# Designing an antibody against the CCDC93 N-terminal domain

The target is a CCDC93 N-terminal domain-containing protein from Protostomia, and the sequence may represent just one domain. Its site is mostly helical, with a few loop residues.

Target sequence: DVKEDEDQNLKLQETIELLVASGFFRARIKGLSPFDKVVGGMVWCISVCSYDINVDLFFQENSTIGQKIALTEKIVNVLNLMKCPHRVDPHQIQGLDFIHIFPVVQWLVKKAIESRKDYEDENRSHALMHFNR

Starting antibody Fv: VH: DVQLQESGPSLVKPSQTLSLTCSVTGDSISRGAWSWIRKFPGNRLEYMGYVYSSENLYYNPSLKSRISITRDTSKNQYYLDLNSVTTEDTATYYCANSSLQYWGQGTLVTVSA VL: DIVLTQSPATLSVTPGNSVSLSCRASQSVDYLLHWYQQKSHESPRLLIKFTSTRISGIPSRFSGSGSGTDFTLSINSVETEDFGMYFCQQLMGDNITFGGGTKLEIK

Structure prediction before any mutation:
């Protein structure tokens, strides 16, 4: 379906741009799959915002379908604990439904940027960009 | 509630293409991945593959040369095409979401001369 | 492919008694194993995801345990509605596979 693929690809590009702006520079890597760019970015943003959540989010590139299902279920649980106002289901993330993922990423990026806006947050954010999760 | 319903022929001749449709209600198929699974006589289940988009799909390697899974978001349907069938492809075919929590009712397809 | 071997093939039980169904994997699937029930003329019904997490609405008499290569579905005090086929499924490998099933039938 050419029309839908174009709309989803546009939202993917917008999502990548937001993740890069948040400091997740791996979203630029040419050979990284869309799942790994976006879901890796979501996990990264969560780690910047909510280091005290008692759910271990382990992201691995090139994961199997079962590993993707397990991680996306944990991500949705964490988003609920963070009180994200945008609903997303695990299968929407698994299926790369960027139209519905984008508002979630937009919200996460905003939260991550707010955590780093002042002098202390900028210093801490710079350290976190060296992937000390 | 997400509901899935298989439709298509119940009888297919050897060497032809088996074509099935899954109609989804209660969710948009553009949101997620959608699977086909089959159950052979004797209760053996086989995962056939899934589709998210034209670039994000997976086919069971044992079927890879013969299987195609496609979708039509305007009709909220996705499809199974299995080429060059033999009597060994006789099975009940199910559509399901990617986590295999929501399943269709299944449709029996017999491959017979 | 990861092969899942379920035993026994058939298990006869009097309602009220407890049973355990075995699923053994040919290589480690970590905890990425699900259990399904399928009654006659019905689609498979997911009971337990990820070894031990019971799906909402599934009675507490169903529980799952195990890790790696050896997994068990336990049914305490079997009820008449529990008779049917039970399948395990792994999601660790590149290819999703199912076990051959255990038929639970009335003794």
């Amino acid at each position: 379906d050419v029309k839908e693929d174009e709309d989803q690809n546009l939202k993917l590009q917008e999502t990548i741009e937001l993740l890069v702006a948040s400091g997740f520079f791996r979203a630029r890597i040419k050979g990284l799959s869309p799942f790994d760019k976006v879901v890796g970015g979501m996990v990264w943003c969560i780690s910047v915002c909510s280091y005290d959540i008692n759910v271990d989010l382990f992201f691995q590139e090139n994961s199997t379908i079962g590993q993707k299902i397990a991680l996306t279920e944990k991500i949705v649980n964490v988003l609920n604990l963070m009180k994200c106002p945008h609903r997303v289901d695990p299968h929407q993330i698994q299926g790369l439904d960027f139209i519905h993922i984008f508002p979630v990423v937009q919200w996460l990026v905003k939260k991550a940027i707010e955590s780093r806006k002042d002098y202390e947050d900028e210093n801490r954010s710079h350290a976190l960009m060296h992937f000390n999760r | 509630d997400v509901q899935l319903q298989e439709s298509g022929p119940s009888l297919v001749k050897p060497s032809q293409t088996l074509s099935l449709t899954c109609s989804v209600t209660g969710d948009s198929i553009s949101r997620g991945a959608w699977s086909w699974i089959r159950k052979f006589p004797g209760n053996r289940l086989e995962y056939m593959g899934y589709v998210y988009s034209s670039e994000n799909l997976y086919y069971n390697p044992s079927l890879k040369s013969r299987i195609s899974i496609t979708r039509d978001t305007s009709k909220n349907q996705y499809y199974l095409d299995l080429n060059s069938v033999t009597t060994e492809d006789t099975a009940t075919y199910y559509c399901a979401n990617s986590s295999l929590q929501y399943w269709g009712q299944g449709t029996l397809v017999t491959v017979s001369a | 492919d990861i092969v899942l071997t379920q035993s026994p093939a058939t298990l006869s039980v009097t309602p009220g008694n407890s049973v355990s169904l075995s699923c053994r994997a040919s290589q480690s699937v970590d905890y990425l194993l699900h259990w399904y029930q399928q009654k006659s003329h019905e689609s498979p019904r997911l009971l337990i995801k990820f070894t031990s997490t019971r799906i909402s609405g599934i009675p507490s008499r169903f529980s799952g345990s195990g890790s790696g290569t050896d997994f068990t579905l336990s049914i305490n005090s079997v009820e008449t509605e529990d008779f049917g086929m039970y399948f395990c499924q792994q999601l660790m490998g590149d290819n999703i596979t199912f076990g051959g099933g255990t038929k639970l039938e009335i003794k």

The site centers on two target stretches, T64 to K74 and D89 to L96. Binder residues carry H: (heavy chain) or L: (light chain), target residues have no prefix, and numbering runs sequentially along each chain. All structures and binding effects here are computed estimates that await experimental testing.

## The heavy-chain loops and CDR-L2

Candidate 1. How would binding shift with H:S30G/H:S54G/H:S98W, one replacement in each heavy-chain CDR?

Result: It would likely weaken, so the starting design stays. H:S98 hydrogen-bonds to Q94, while H:S30 only grazes E4 and H:S54 has no stable contact. The variant cannot be placed reliably. Tryptophan may be too bulky here, or the glycines may loosen their loops.

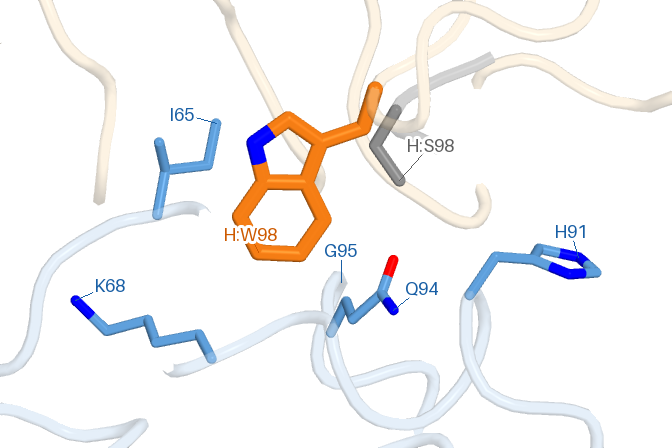
H:S98W is shown near I65, K68, H91, Q94 and G95, with the old side chain gray, the new one orange and target residues blue. Each close-up shows one of several predicted models, with close polar atoms joined by dashes; the description keeps to bonds found in a majority of the models.

Candidate 2. Does H:S98Q/H:S99D/L:K49R make the binder stick better?

Result: Yes, predicted binding improves, and this becomes the running best. In CDR-H3, H:Q98 keeps the hydrogen bond to Q94, and H:D99 forms one to H91 where serine merely brushed I69. Framework residue L:R49 preserves the salt bridge to E73. The light chain gains packing on G66 and Q67, though H:Y52 loses its bond to the Q94 backbone. Aspartate is a good partner for histidine, but its contribution is not isolated.

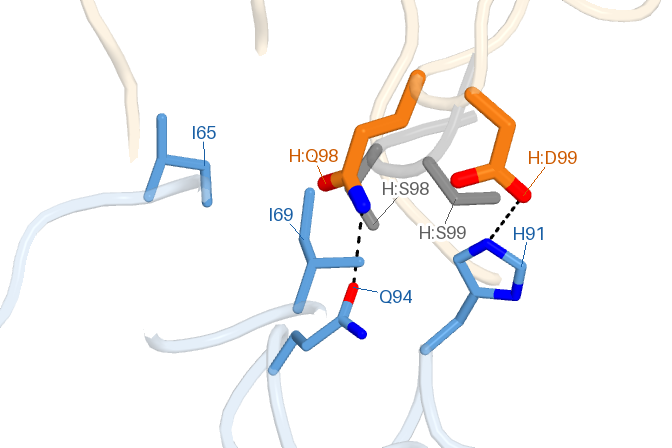
H:S98Q/H:S99D is shown with target I65, I69, H91 and Q94.

Candidate 3. Is it true that L:F50L/L:I96L would leave binding unaffected?

Result: No, binding is predicted to drop. In CDR-L2, L:F50 lies against I69 and A70, whereas leucine hardly reaches I69, suggesting that a broad ring covers this helix better. Either residue at L:96 in CDR-L3 contacts I65. H:Q98 also loses its bond to Q94, and new contacts elsewhere apparently do not compensate.

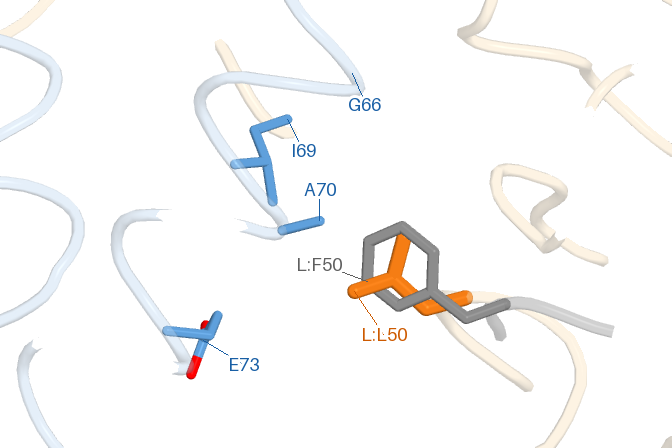
L:F50L is shown with target G66, I69, A70 and E73.

## CDR-L1, CDR-L3 and the loops facing target H91

Candidate 4. Does L:Y31R/L:L91D give better affinity than the running best has?

Result: No, predicted affinity is far poorer. In CDR-L3, L:L91 rests on G66 and hydrogen-bonds through its backbone to T64 and G66. L:Y31 in CDR-L1 only skims A70 and K74. No dependable pose emerges, perhaps because burying a charged aspartate in leucine's place is costly.

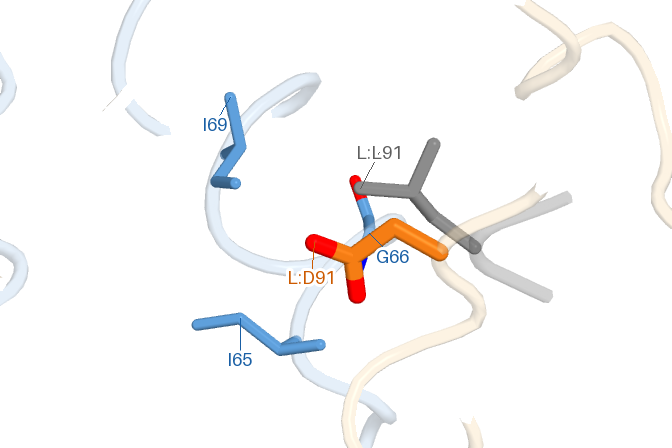
L:L91D is overlaid on the earlier design's pose, with target I65, G66 and I69.

Candidate 5. What is the expected outcome of H:R31I/H:S53N/L:G93S?

Result: Probably improved binding, and all three replacements carry forward. In CDR-H1, an arginine with no lasting contact gives way to an isoleucine against H91, plausibly a good nonpolar match for the ring. H:N53 in CDR-H2 grazes G95, and L:S93 brushes I65 where glycine brushed T64. Neighboring L:D94 now contacts T64 and bonds to the I65 backbone, while L:L91 loses its bond to T64.

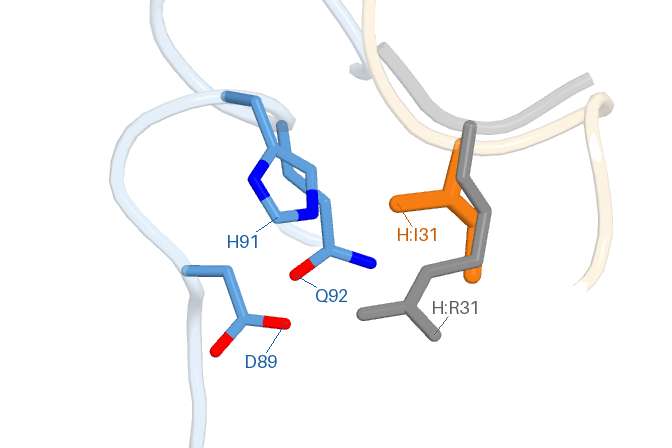
H:R31I is shown with target D89, H91 and Q92.

Candidate 6. How would binding shift if the binder took on H:I31G/L:F50Y/L:L91F?

Result: It would likely weaken. Glycine gives up isoleucine's packing on H91, a plausible cost, and H:Y52 moves its packing from Q94 to D97. L:Y50 trades contact with I69 for packing and a hydrogen bond at E73. L:F91 keeps leucine's contacts with G66.

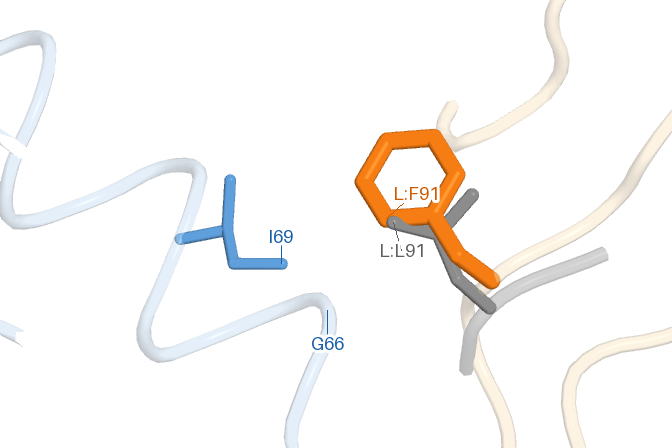
L:L91F is shown with target G66 and I69.

Candidate 7. Would H:Q98S/L:R49K help the binder hold the target?

Result: No, these reversions worsen predicted binding. H:Q98 lies against H91 and bonds to Q94, but the shorter serine only grazes them. Lysine retains the E73 salt bridge, so lost reach at H:98 is the more visible explanation, although either replacement could contribute.

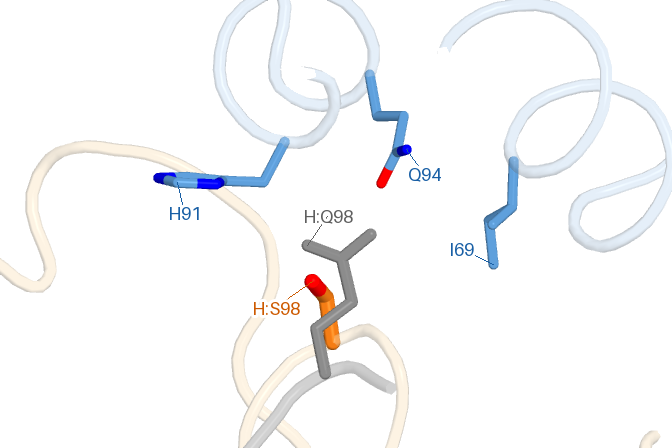
H:Q98S is shown with target I69, H91 and Q94.

Candidate 8. Is binding unaffected by H:G32L/L:L32Q/L:S93T?

Result: No, it is expected to drop. H:L32 in CDR-H1 reaches Q92 and D97, where glycine only brushed H91. In CDR-L1, L:Q32 keeps contact with G66 but swaps packing on Q67 for a bond to its backbone. L:T93 remains peripheral. The loss of the bond from H:Q98 to Q94 may outweigh the additions.

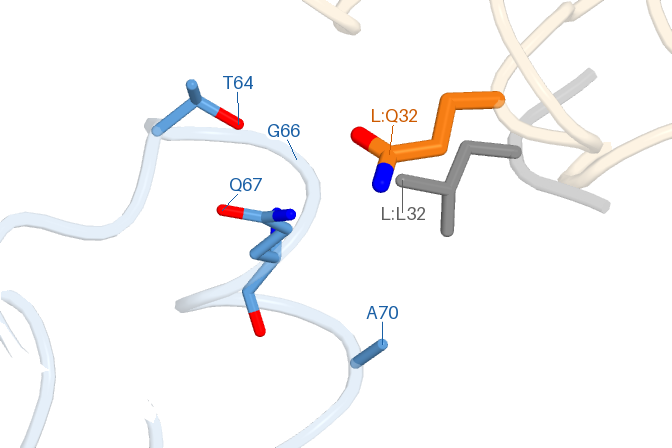
L:L32Q is shown with target T64, G66, Q67 and A70.

Candidate 9. Does H:N56H/L:L32I improve on the affinity of the running best?

Result: No, computed affinity is much poorer. In CDR-H2, H:H56 settles against L96, which asparagine only skimmed along with Q94 and G95. L:I32 still covers G66 and Q67, and L:L91 regains its bond to T64. These contacts do not explain the large loss.

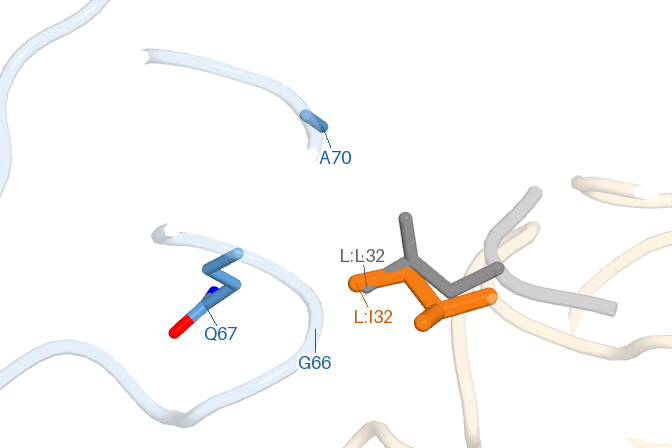
L:L32I is shown with target G66, Q67 and A70.

Candidate 10. What outcome is expected from H:I31R/L:D30R/L:R49K?

Result: Probably diminished binding. H:R31 abandons packing on H91 for glancing contacts with Q92, D97 and H100, again suggesting that isoleucine suits this spot. L:R30 in CDR-L1 just reaches Q67, where aspartate had no stable contact, and L:K49 keeps the salt bridge.

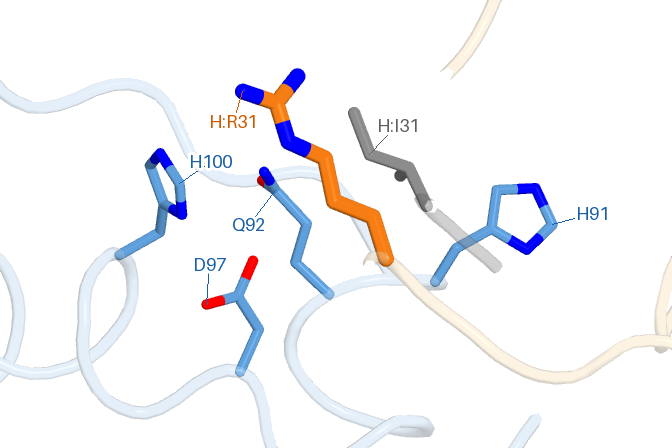
H:I31R is shown with target H91, Q92, D97 and H100.

Candidate 11. How would binding respond to H:Q98S/L:M92K/L:D94R?

Result: It would likely weaken. Serine again gives up glutamine's hold on H91 and Q94. L:R94 bonds to the N62 backbone instead of engaging T64 and I65, and either loss could matter. L:K92 keeps the bond to T64, which is made by the binder's backbone.

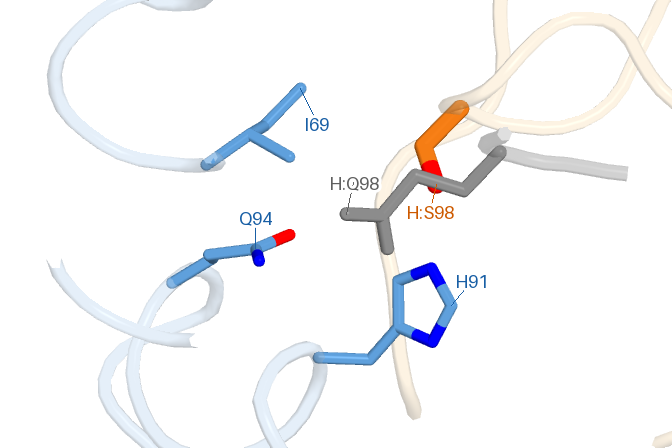
H:Q98S is shown with target I69, H91 and Q94.

## The heavy-chain loop flanks and CDR-H2

Candidate 12. Does H:A33G/H:Q101D make the binder stick better?

Result: Yes, modelled binding improves, giving a new running best. Neither H:33 in CDR-H1 nor H:101 in CDR-H3 has a stable target contact, before or after. Elsewhere, H:N53 and H:N56 gain bonds to the backbones of G95 and Q94, respectively, while H:Q98 loses its bond to Q94. The benefit may be indirect, through how the loops settle.

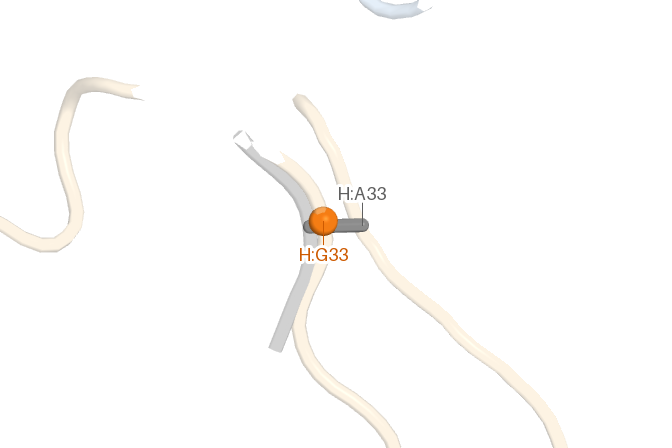
H:A33G is shown, with no target residue close enough to draw.

Candidate 13. Is it true that H:Y52F/L:Y31S/L:R49E would leave binding unaffected?

Result: No, predicted binding drops sharply. L:E49 puts a negative charge beside E73, probably turning attraction into repulsion. In CDR-H2, H:F52 still covers Q94 and G95 but, lacking the hydroxyl, loses the hydrogen bond to Q94. L:S31 loses tyrosine's faint contacts with A70 and K74.

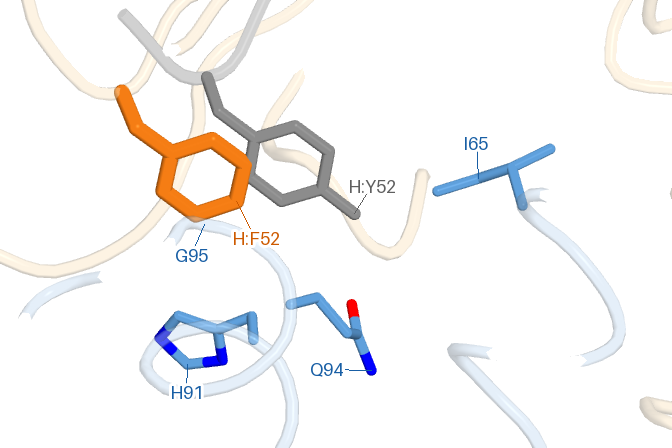
H:Y52F is shown with target I65, H91, Q94 and G95.

## The light chain along the target helix

Candidate 14. Does L:Y31A/L:R49K/L:F50L give better affinity than the running best has?

Result: No, expected affinity is far poorer. L:A31 loses touch with the target, although L:K49 still pairs with E73 and L:L50 still meets A70. Across the interface, the bonds from H:N53 to G95 and H:D99 to H91 disappear. Smaller light-chain side chains may alter how the whole Fv sits.

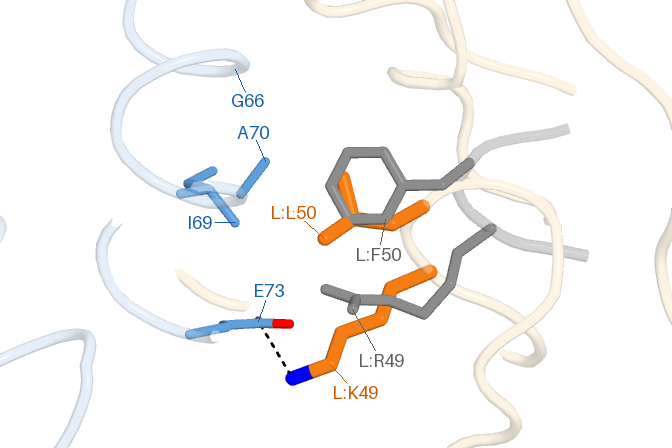
L:F50L/L:R49K is shown with target G66, I69, A70 and E73.

Candidate 15. What is the expected outcome of L:L91F/L:D94N?

Result: Probably greatly diminished binding. The binder shifts, with L:F91 leaving G66 for G95 and L:N94 leaving T64 and I65 for D97. L:I96 loses I65, and H:N53 loses its bond to G95. Phenylalanine stays in place in candidate 6, so its bulk alone seems insufficient to explain the move.

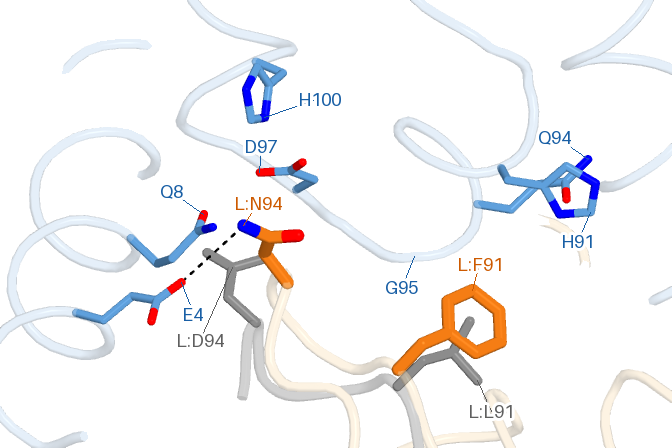
L:L91F/L:D94N is shown with the old binder overlaid on the new pose, near target E4, Q8, H91, Q94, G95, D97 and H100.

Candidate 16. How would binding shift with L:F50S/L:L91G?

Result: It would likely weaken greatly. L:F50 and L:L91 cover A70 and G66, and the variant has no reliable pose. Such small target residues probably need substantial nonpolar partners to fill the space above them.

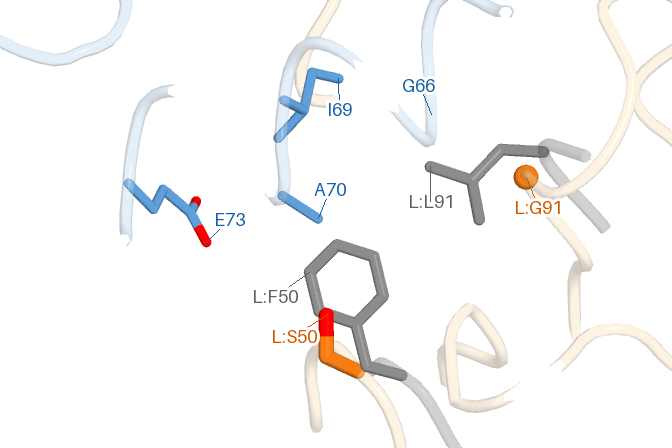
L:L91G/L:F50S is shown with target G66, I69, A70 and E73.

## The whole interface

Candidate 12 is the overall best, with a confidently modelled interface and far better predicted binding than the start. It carries H:R31I/H:A33G/H:S53N/H:S98Q/H:S99D/H:Q101D and L:K49R/L:G93S.

Final sequence: VH: DVQLQESGPSLVKPSQTLSLTCSVTGDSISIGGWSWIRKFPGNRLEYMGYVYNSENLYYNPSLKSRISITRDTSKNQYYLDLNSVTTEDTATYYCANQDLDYWGQGTLVTVSA VL: DIVLTQSPATLSVTPGNSVSLSCRASQSVDYLLHWYQQKSHESPRLLIRFTSTRISGIPSRFSGSGSGTDFTLSINSVETEDFGMYFCQQLMSDNITFGGGTKLEIK

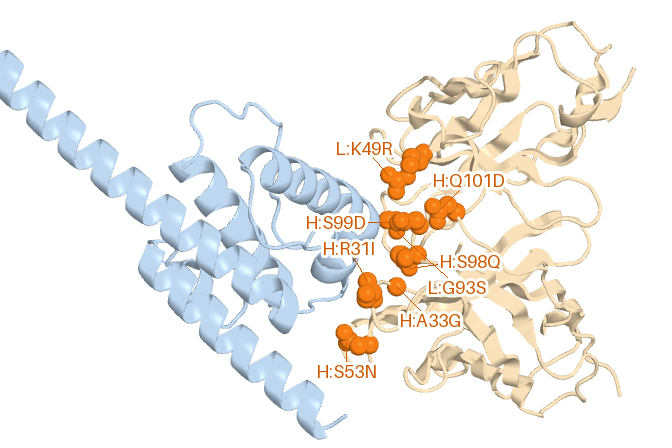
The final complex shows the target in pale blue and the binder in pale orange, with side chains that differ from the start as orange spheres.

Because the replacements come in groups, preferences at single positions are inferences. Along target T64 to E73, the predictions favor nonpolar cover from L:L32, L:F50, L:L91, L:I96 and H:Y50. They also favor backbone hydrogen bonds from L:91 and L:92, aspartate at L:94 beside T64 and I65, and a positive residue at L:49, preferably arginine, opposite E73.

Around target H91 to G95, they favor isoleucine at H:31, glutamine at H:98 and aspartate at H:99, with H:Y52, H:N53 and H:N56 supplying hydrogen bonds to Q94 and G95. The pair H:G33 and H:D101 appears to help indirectly.

The predictions argue against designs that place a negative charge at L:49 or L:91, shrink L:F50 or L:L91, replace L:D94, or remove the hydroxyl of H:Y52. Added contacts at the rim seldom appear to make up for disturbing these central positions.